Q: What is the target, and where is its site?

A: It is a DUF1036 domain-containing protein from Jiella pacifica, possibly a single domain of it. The site spans a strand near the C-terminus and the neighbouring strands and loops. Structures and binding effects here are all computed, not measured, and may be mistaken.

Q: The target sequence is: MALSRRDRTATAHVLECPGRRRRSGSSPALAGAAVLAAGLLPAGAAEAQFVVCNQSLDVVNVAIGRDAGDGFSTRGWWIVGANRCATTIRDELSARYVYVHAEDVFGRPVLYGSTDMCVGAKSFEIAGTEACFQRGYRPAKFLEVDTEAVPRWTLFLSPRS

The starting binder, a 63-residue minibinder, is: NERIRRYARRVFRQHQRMMGIDDPDAEYGLTIQPEGEAPYNLPIKPGDIAIAALPDLDELDDQ

This is the structural model for those sequences.
Amino acid sequence: MALSRRDRTATAHVLECPGRRRRSGSSPALAGAAVLAAGLLPAGAAEAQFVVCNQSLDVVNVAIGRDAGDGFSTRGWWIVGANRCATTIRDELSARYVYVHAEDVFGRPVLYGSTDMCVGAKSFEIAGTEACFQRGYRPAKFLEVDTEAVPRWTLFLSPRS
Amino acid sequence: NERIRRYARRVFRQHQRMMGIDDPDAEYGLTIQPEGEAPYNLPIKPGDIAIAALPDLDELDDQ
Repeated sequence: MALSRRDRTATAHVLECPGRRRRSGSSPALAGAAVLAAGLLPAGAAEAQFVVCNQSLDVVNVAIGRDAGDGFSTRGWWIVGANRCATTIRDELSARYVYVHAEDVFGRPVLYGSTDMCVGAKSFEIAGTEACFQRGYRPAKFLEVDTEAVPRWTLFLSPRS
Repeated sequence: NERIRRYARRVFRQHQRMMGIDDPDAEYGLTIQPEGEAPYNLPIKPGDIAIAALPDLDELDDQ
């Protein structure tokens, strides 16, 4: 316990008048910081480029595929709680197509897609859509979403029957 | 089908509230897939983010 981390005269030491004064504003009673516990930190929705919103009553696992021009790649998983949204792509949506796969907690698809791509058992980023089994992955059906260069897109997952 | 339009408007407005979206110049696209149906993609024009037209679908619900 080399030193009392409590404020000696030269505690933090970020000061504009070094040696002239203590960091007068350095560590004021900003204790009022507890106020931020309001907890209504609205998400920075302005930065969301492709959002998936889960309107079912259960958790849904989401995987995203993108066409990189020289081949497809897939990423996952986003775990999206009931009545929650997840931002799955934050870049500008300059690519025309986004591919989405979603499963409920029982592993059943909750989107009707027809594009076969690979997904992993855990967090993954996979290049290519062939030989999923041989590469330790599995095939899944992805929905092809044509964004037509619209800069923001949201996909809504509805409840299963 | 009017039910699909109402459903789409409801979910879109809920999305606006949850995401804090109030930019009238924002251009959005949205995808809705009713249970047992093919998905529908709905581009939304700037300045009128409250409206999306859907193809005629039925039996989304009668609740």

Each design makes replacements in the working design, the best binder so far. Is the starting binder improved by Glu27 to Leu, Tyr28 to Phe and Pro39 to Leu?

A: It appears not; predicted binding worsens. These replacements make two loop positions and the first strand more hydrophobic. Neither version has a reliable placement on the target, so contacts cannot explain the loss.

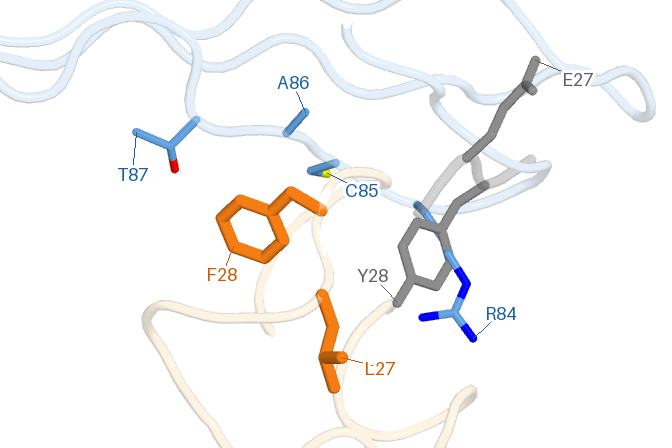
Binder Tyr28 to Phe and Glu27 to Leu, overlaid near target Arg84 to Thr87, with old side chains gray, new ones orange and target residues blue. Each close-up shows one of several predicted models, with close polar atoms joined by dashes; the discussion ignores those that don't recur across predictions.

Q: How does Pro34 to Ile rate as a modification?

A: Most likely neutral for predicted binding. Ile gives the first strand a backbone NH that proline lacks, but the binder's placement stays uncertain.

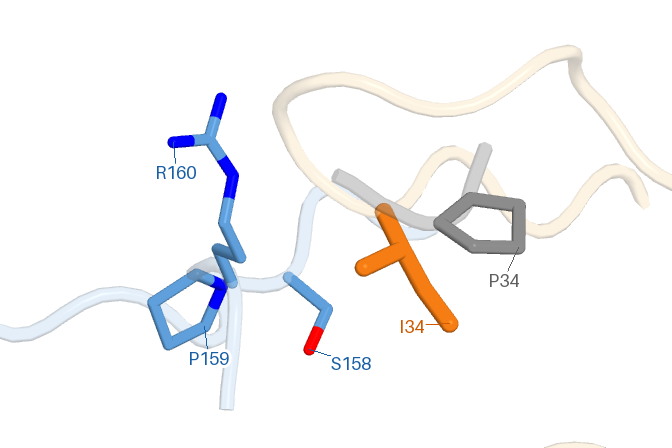
Binder Pro34 to Ile, with target Ser158, Pro159 and Arg160.

Q: What is the net effect of Tyr7 to Leu with Phe12 to Trp?

A: No net effect is predicted. One side chain in the first helix shrinks and another grows, and still no dependable interface emerges.

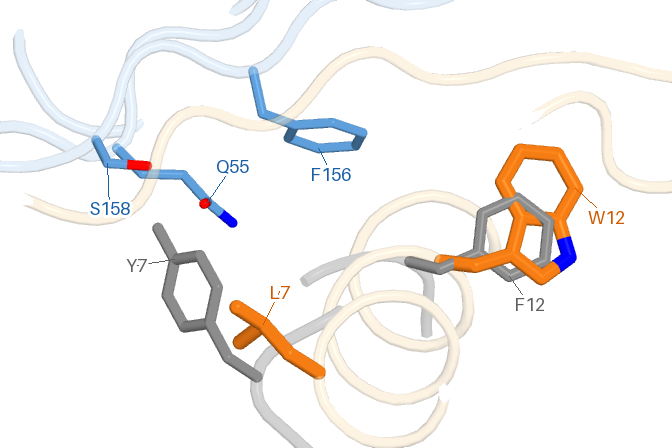
Binder Tyr7 to Leu and Phe12 to Trp, with target Gln55, Phe156 and Ser158.

Q: What is the consequence of Phe12 to Tyr with Met18 to Ala?

A: Essentially unaltered binding, as modelled. Adding a hydroxyl and trimming a side chain on the same helix leave the docking unresolved.

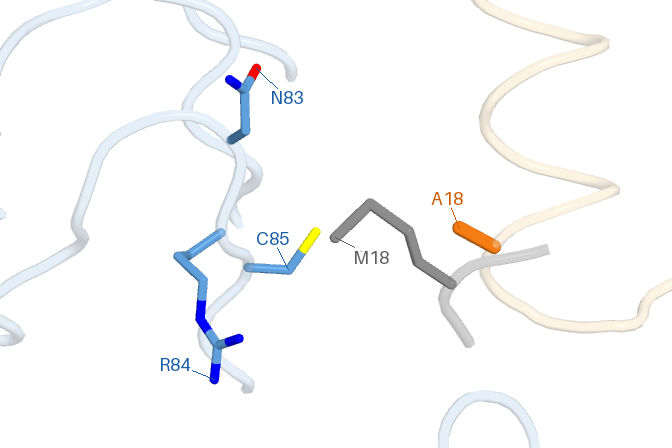
Binder Met18 to Ala, with target Asn83, Arg84 and Cys85.

Q: Up, down or flat after Thr31 to Phe and Asn41 to Tyr?

A: Predicted binding goes down. Each strand trades a small polar residue for a ring, but there are no trustworthy contacts to show why that hurts. The starting binder remains the working design.

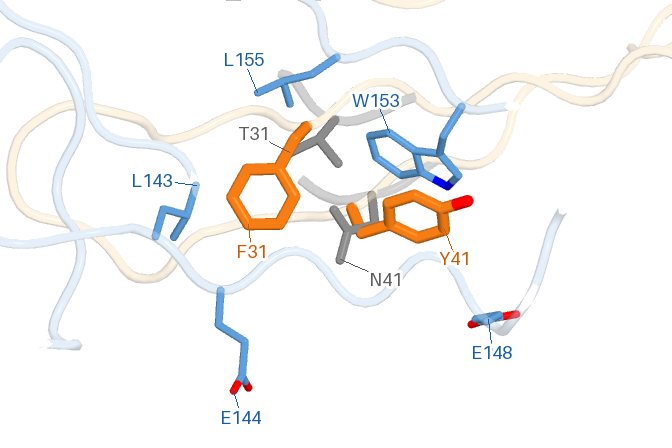
Binder Thr31 to Phe and Asn41 to Tyr, overlaid near target Leu143, Trp153 and Leu155.

Q: Is the binder improved by Gln33 to Phe?

A: It appears so in the predictions, and a defined interface now emerges. Phe33, on the first strand, nestles against the target's Leu111, Leu143, Leu155 and Phe156. A ring probably suits this greasy patch better than glutamine's polar amide, anchoring the strand. This becomes the working design.

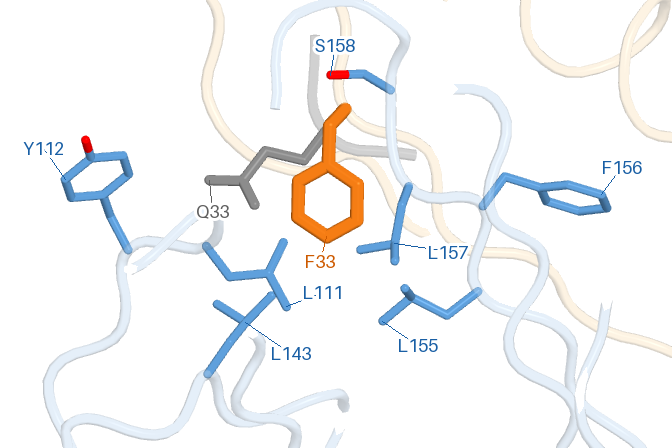
Binder Gln33 to Phe, with target Leu111, Leu143, Leu155 and Phe156.

Q: How does Pro34 to Ile rate in this background?

A: Most likely harmful to predicted binding. Pro34 has no lasting target contact, whereas Ile34 meets the target's Ser158, as does binder Tyr7. The binder shifts, and its Phe33 gains backbone hydrogen bonds to target Phe156 and Ser158 but loses its packing against Leu143, Leu155 and Phe156. The lost hydrophobic contact may outweigh the new bonds.

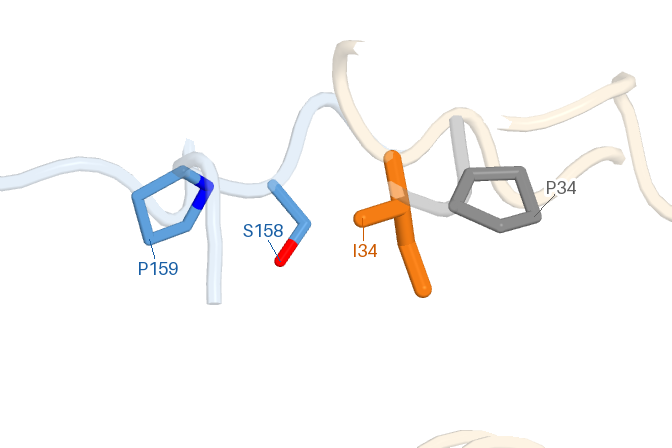
Binder Pro34 to Ile, with target Ser158 and Pro159.

Q: What is the net effect of Glu27 to Ile?

A: A large predicted loss. Glu27, in the loop before the first strand, rests against the target's Val150 and Pro151; with Ile, the binder has no reliable placement. Hydrophobic neighbours evidently do not guarantee that a more hydrophobic residue will fit.

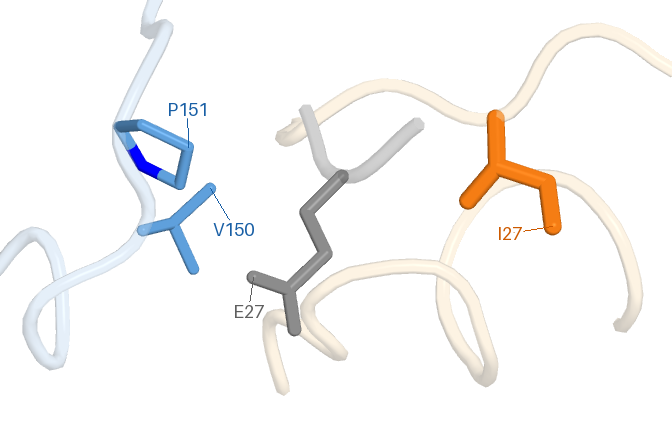
Binder Glu27 to Ile, laid onto the earlier pose beside target Val150 and Pro151.

Q: What is the consequence of Val11 to Met, Gln14 to Phe and Leu30 to Glu?

A: Greatly reduced binding is predicted. Binder Val11 on the helix and Leu30 on the strand both lean on target Phe156, while Gln14 has no regular partner. Afterwards the docking is uncertain. Putting a charge against that ring could be costly, though the three replacements cannot be separated.

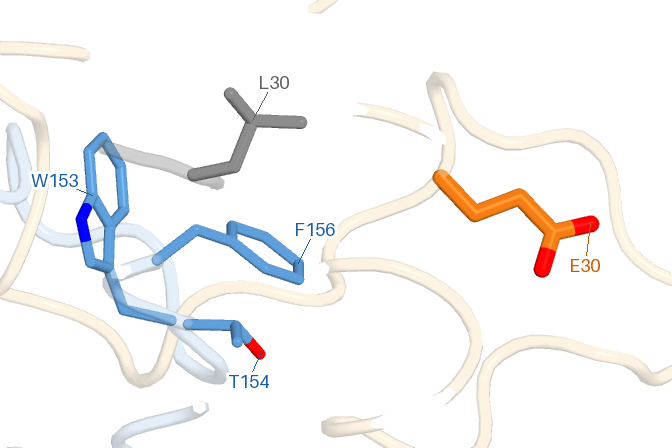
Binder Leu30 to Glu, laid onto the earlier pose beside target Trp153, Thr154 and Phe156.

Q: Up, down or flat after Val11 to Leu and His15 to Tyr?

A: Up, by prediction. Leu11 keeps valine's contact with target Phe156 and also reaches Gln55. Tyr15 keeps histidine's contacts with target Thr154 and Phe156 and adds Val51 and Cys53. Binder Pro39 leaves target Leu143, but the longer helix side chains seem to compensate by covering more surface. Both enter the working design, with the credit shared.

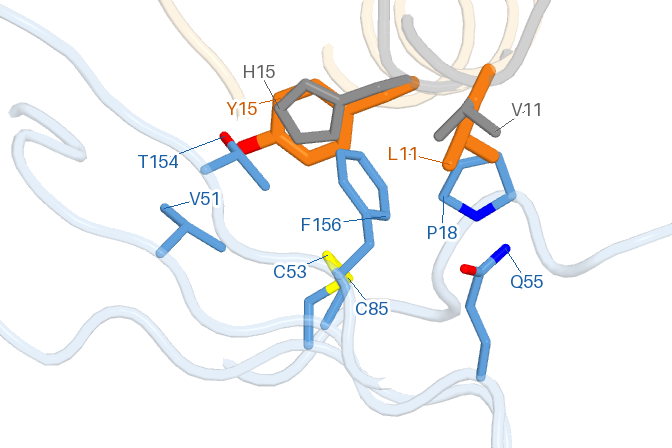
Binder His15 to Tyr and Val11 to Leu, overlaid near target Val51, Cys53, Gln55 and Phe156.

Q: Is the binder improved by Tyr15 to Met, Met18 to Tyr and Leu30 to Ile?

A: It appears not; predicted binding worsens sharply. Met15 retains only target Phe156, giving up Val51, Cys53 and Thr154. Tyr18 gains contact with target Cys85, and Ile30 still meets Phe156. Losing the broad ring at position 15 is a plausible cause, though it is not isolated.

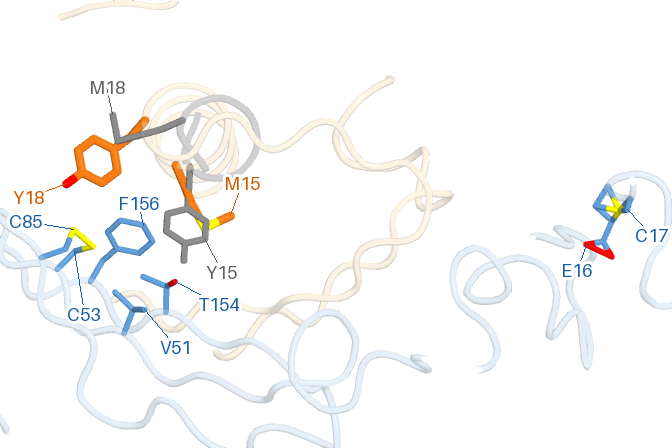
Binder Tyr15 to Met and Met18 to Tyr, with target Val51, Cys53, Cys85 and Phe156.

Q: How do Glu27 to Leu, Leu30 to Phe and Phe33 to Met rate?

A: Most likely very harmful to predicted binding, with no dependable interface left. All three original residues touch the target: Glu27 at Val150 and Pro151, Leu30 at Phe156, and Phe33 across Leu111, Leu143 and Leu155 to Leu157. Flexible methionine may fill that patch poorly, but any of the replacements could be responsible.

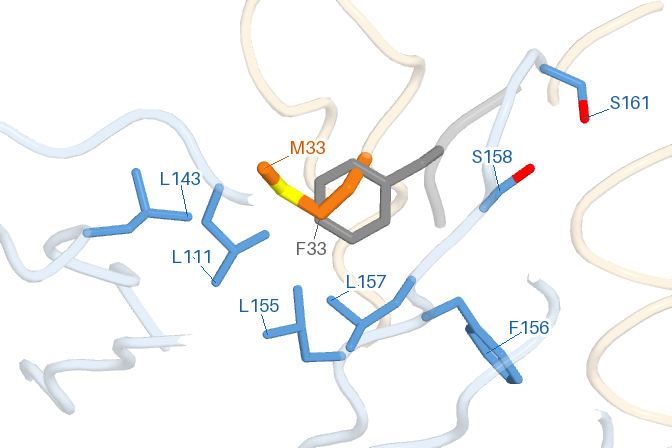
Binder Phe33 to Met, with target Leu111, Leu143, Leu155 and Leu157.

Q: What is the net effect of Thr31 to Trp?

A: A large computed loss. Binder Thr31 hydrogen-bonds to target Trp153, touches Leu155, and pairs its backbone with Thr154 and Phe156, joining the two proteins strand to strand. With Trp, no clear placement survives. A bulky ring probably cannot fit where small, strand-favoring threonine sits, consistent with the earlier design containing Phe here.

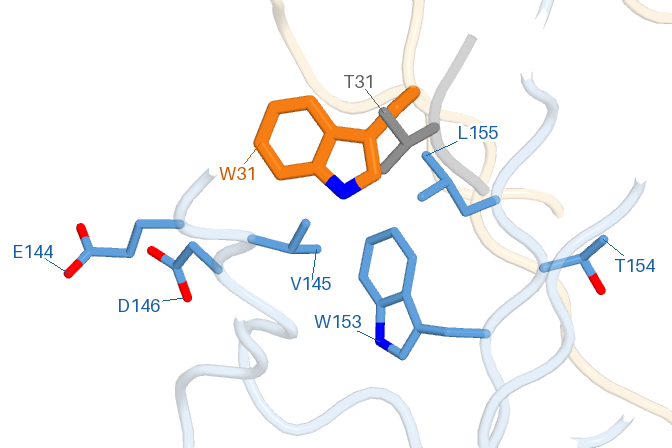
Binder Thr31 to Trp, with target Trp153, Thr154 and Leu155.

Q: What is the consequence of Tyr15 to Trp with Met18 to Arg?

A: Reduced binding, as modelled. Trp15 holds target Cys53, Thr154 and Phe156 but misses Val51, and Arg18 only grazes Asn83 and Cys85. Binder Leu11 loses target Gln55, while binder Pro39 regains Leu143. The larger ring may seat the helix less well, although Arg could contribute.

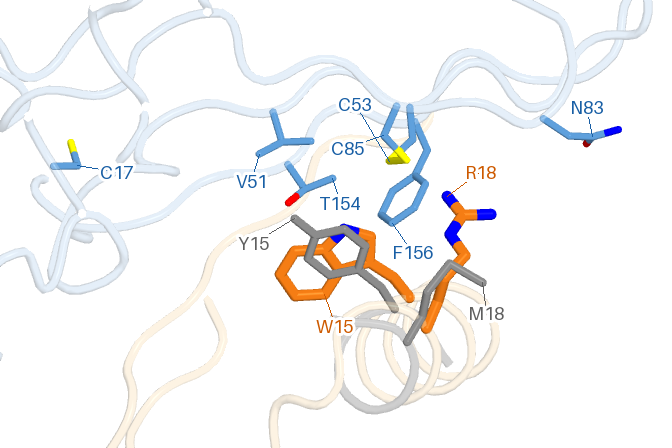
Binder Tyr15 to Trp and Met18 to Arg, with target Val51, Cys53, Cys85 and Phe156.

Q: Up, down or flat after Tyr7 to Phe?

A: Far down, in the prediction. Tyr7, on the first helix, merely brushes target Gln55, yet removing its hydroxyl leaves the docking unresolved. That faint contact does not explain so large a drop.

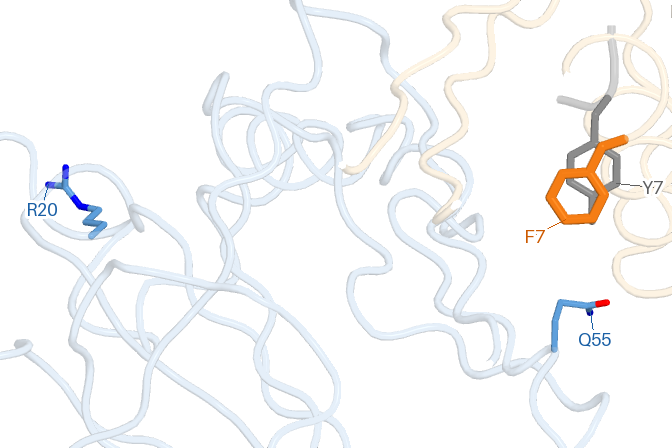
Binder Tyr7 to Phe, with target Arg20 and Gln55.

Q: Is the binder improved by Leu11 to Tyr and Tyr15 to Asn?

A: It appears not; predicted binding is much worse, and the placement becomes unreliable. Both original helix residues cover target Phe156 and its surroundings. Tyr may crowd position 11, while Asn may be too short and polar to reach target Val51 and Cys53.

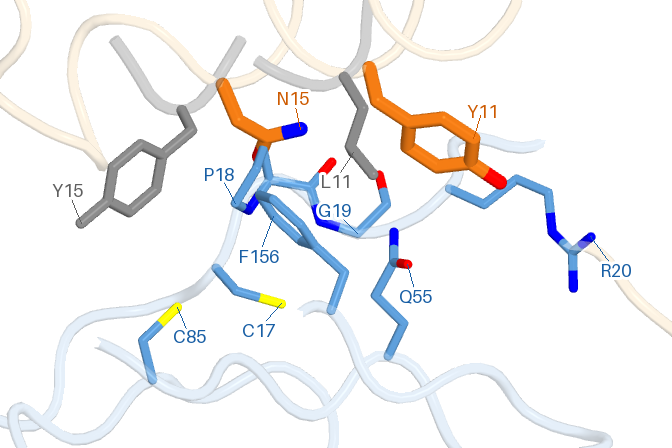
Binder Tyr15 to Asn and Leu11 to Tyr, laid onto the earlier pose near target Gln55, Cys85 and Phe156.

Q: How does Glu27 to Thr rate?

A: Most likely very harmful to predicted binding. Glutamate's contact with target Val150 and Pro151 gives way to an uncertain interface. Every design replacing it, with Leu, Ile or Thr, fares worse, so the loop may need its flexibility or charge. The contacts do not settle which.

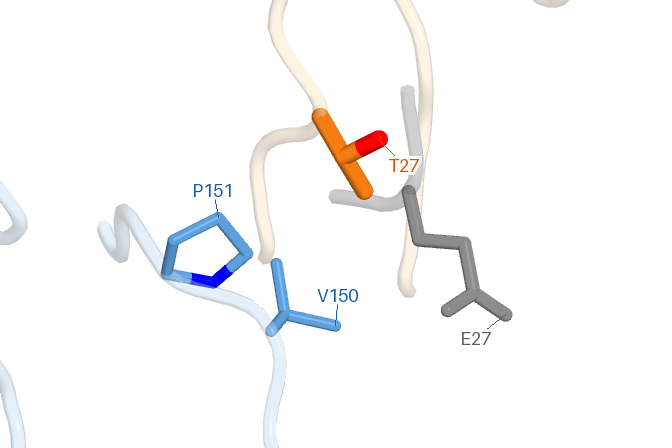
Binder Glu27 to Thr, with target Val150 and Pro151.

Q: What is the net effect of Pro34 to Ile, Ala38 to Pro and Pro43 to Ile?

A: A net gain is predicted, and all three join the working design. On the second strand, Ile43 sits against target Val150 and Trp153, which proline only skims. Loop position 38 stays clear of the target. Ile34 meets target Ser158, and binder Tyr7 now hydrogen-bonds to that serine. Binder Phe33 again loses packing against target Leu143, Leu155 and Phe156 while gaining a backbone bond to Phe156. Since Ile34 alone is neutral or harmful earlier, the new hydrophobic contact at 43 may tip the balance, but no design isolates it.

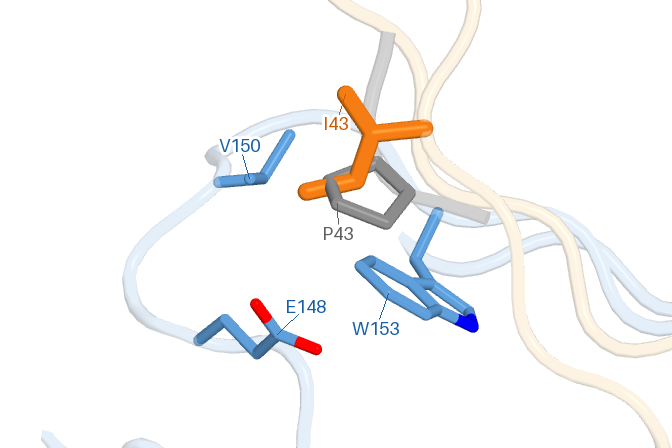
Binder Pro43 to Ile, with target Glu148, Val150 and Trp153.

Q: What is the consequence of Gly47 to Ser with Ile51 to Asn?

A: Enhanced binding is predicted, and both are kept. These positions in the second helix have no persistent target contact before or after. Elsewhere, binder Glu35 gains target Pro159, while binder Ile34 and Asn41 lose Ser158 and Trp153, respectively. The effect is presumably indirect; the contacts do not account for it.

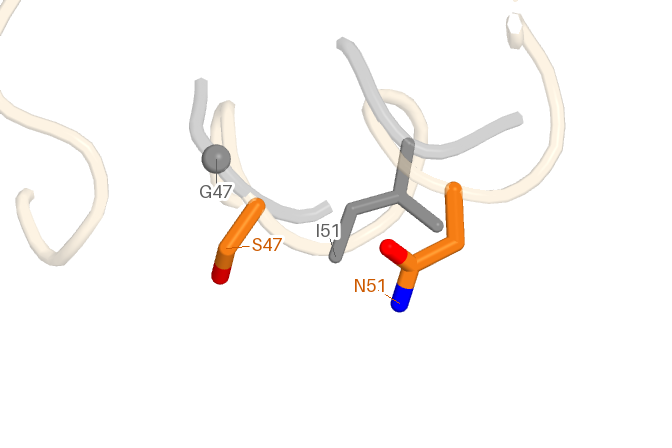
Binder Gly47 to Ser and Ile51 to Asn, with no target residue close enough to draw.

Q: Which design is best overall?

A: This last one, with far better predicted binding than the start and a confidently modelled interface. It carries Leu11, Tyr15, Phe33, Ile34, Pro38, Ile43, Ser47 and Asn51.

Its sequence is: NERIRRYARRLFRQYQRMMGIDDPDAEYGLTIFIEGEPPYNLIIKPSDIANAALPDLDELDDQ

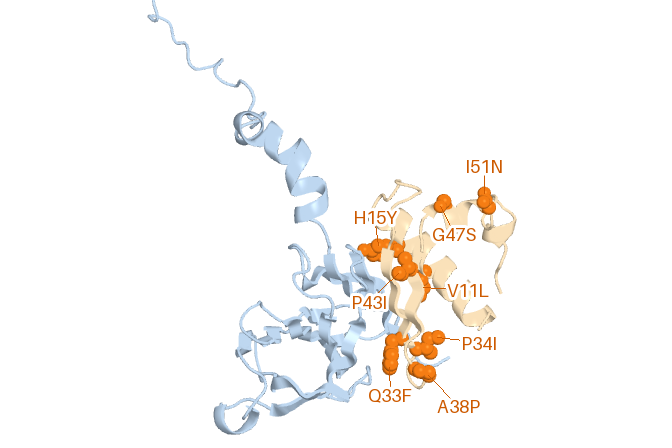
The final complex, with the target pale blue, the binder pale orange and side chains that differ from the start as orange spheres.

Q: What does this target want from a binder?

A: The predictions favor a strand that pairs with the target's own, with binder Gly29, Thr31, Phe33 and Glu35 making backbone hydrogen bonds along target Arg152 to Ser158. Position 31 suits small, polar Thr, which also bonds to target Trp153. Position 33 suits an aromatic ring, which ends up against target Leu111, Tyr112 and Leu157.

They also favor hydrophobic cover for target Phe156, supplied by binder Leu30 and Ile32 on the strand and Leu11 and Tyr15 on the helix. Tyrosine at 15 reaches target Val51 and Cys53 as well. At the edges, binder Tyr7 offers a hydrogen bond to target Ser158, and Ile43 adds nonpolar contact with Val150 and Trp153.

The predictions argue against bulky rings at binder position 31, removing the Tyr7 hydroxyl, and replacing Glu27, even though it has no steady contact in the final complex. Less certainly, because those replacements come in groups, they disfavor a charge at 30, a ring at 11, and smaller or larger substitutes for Tyr15.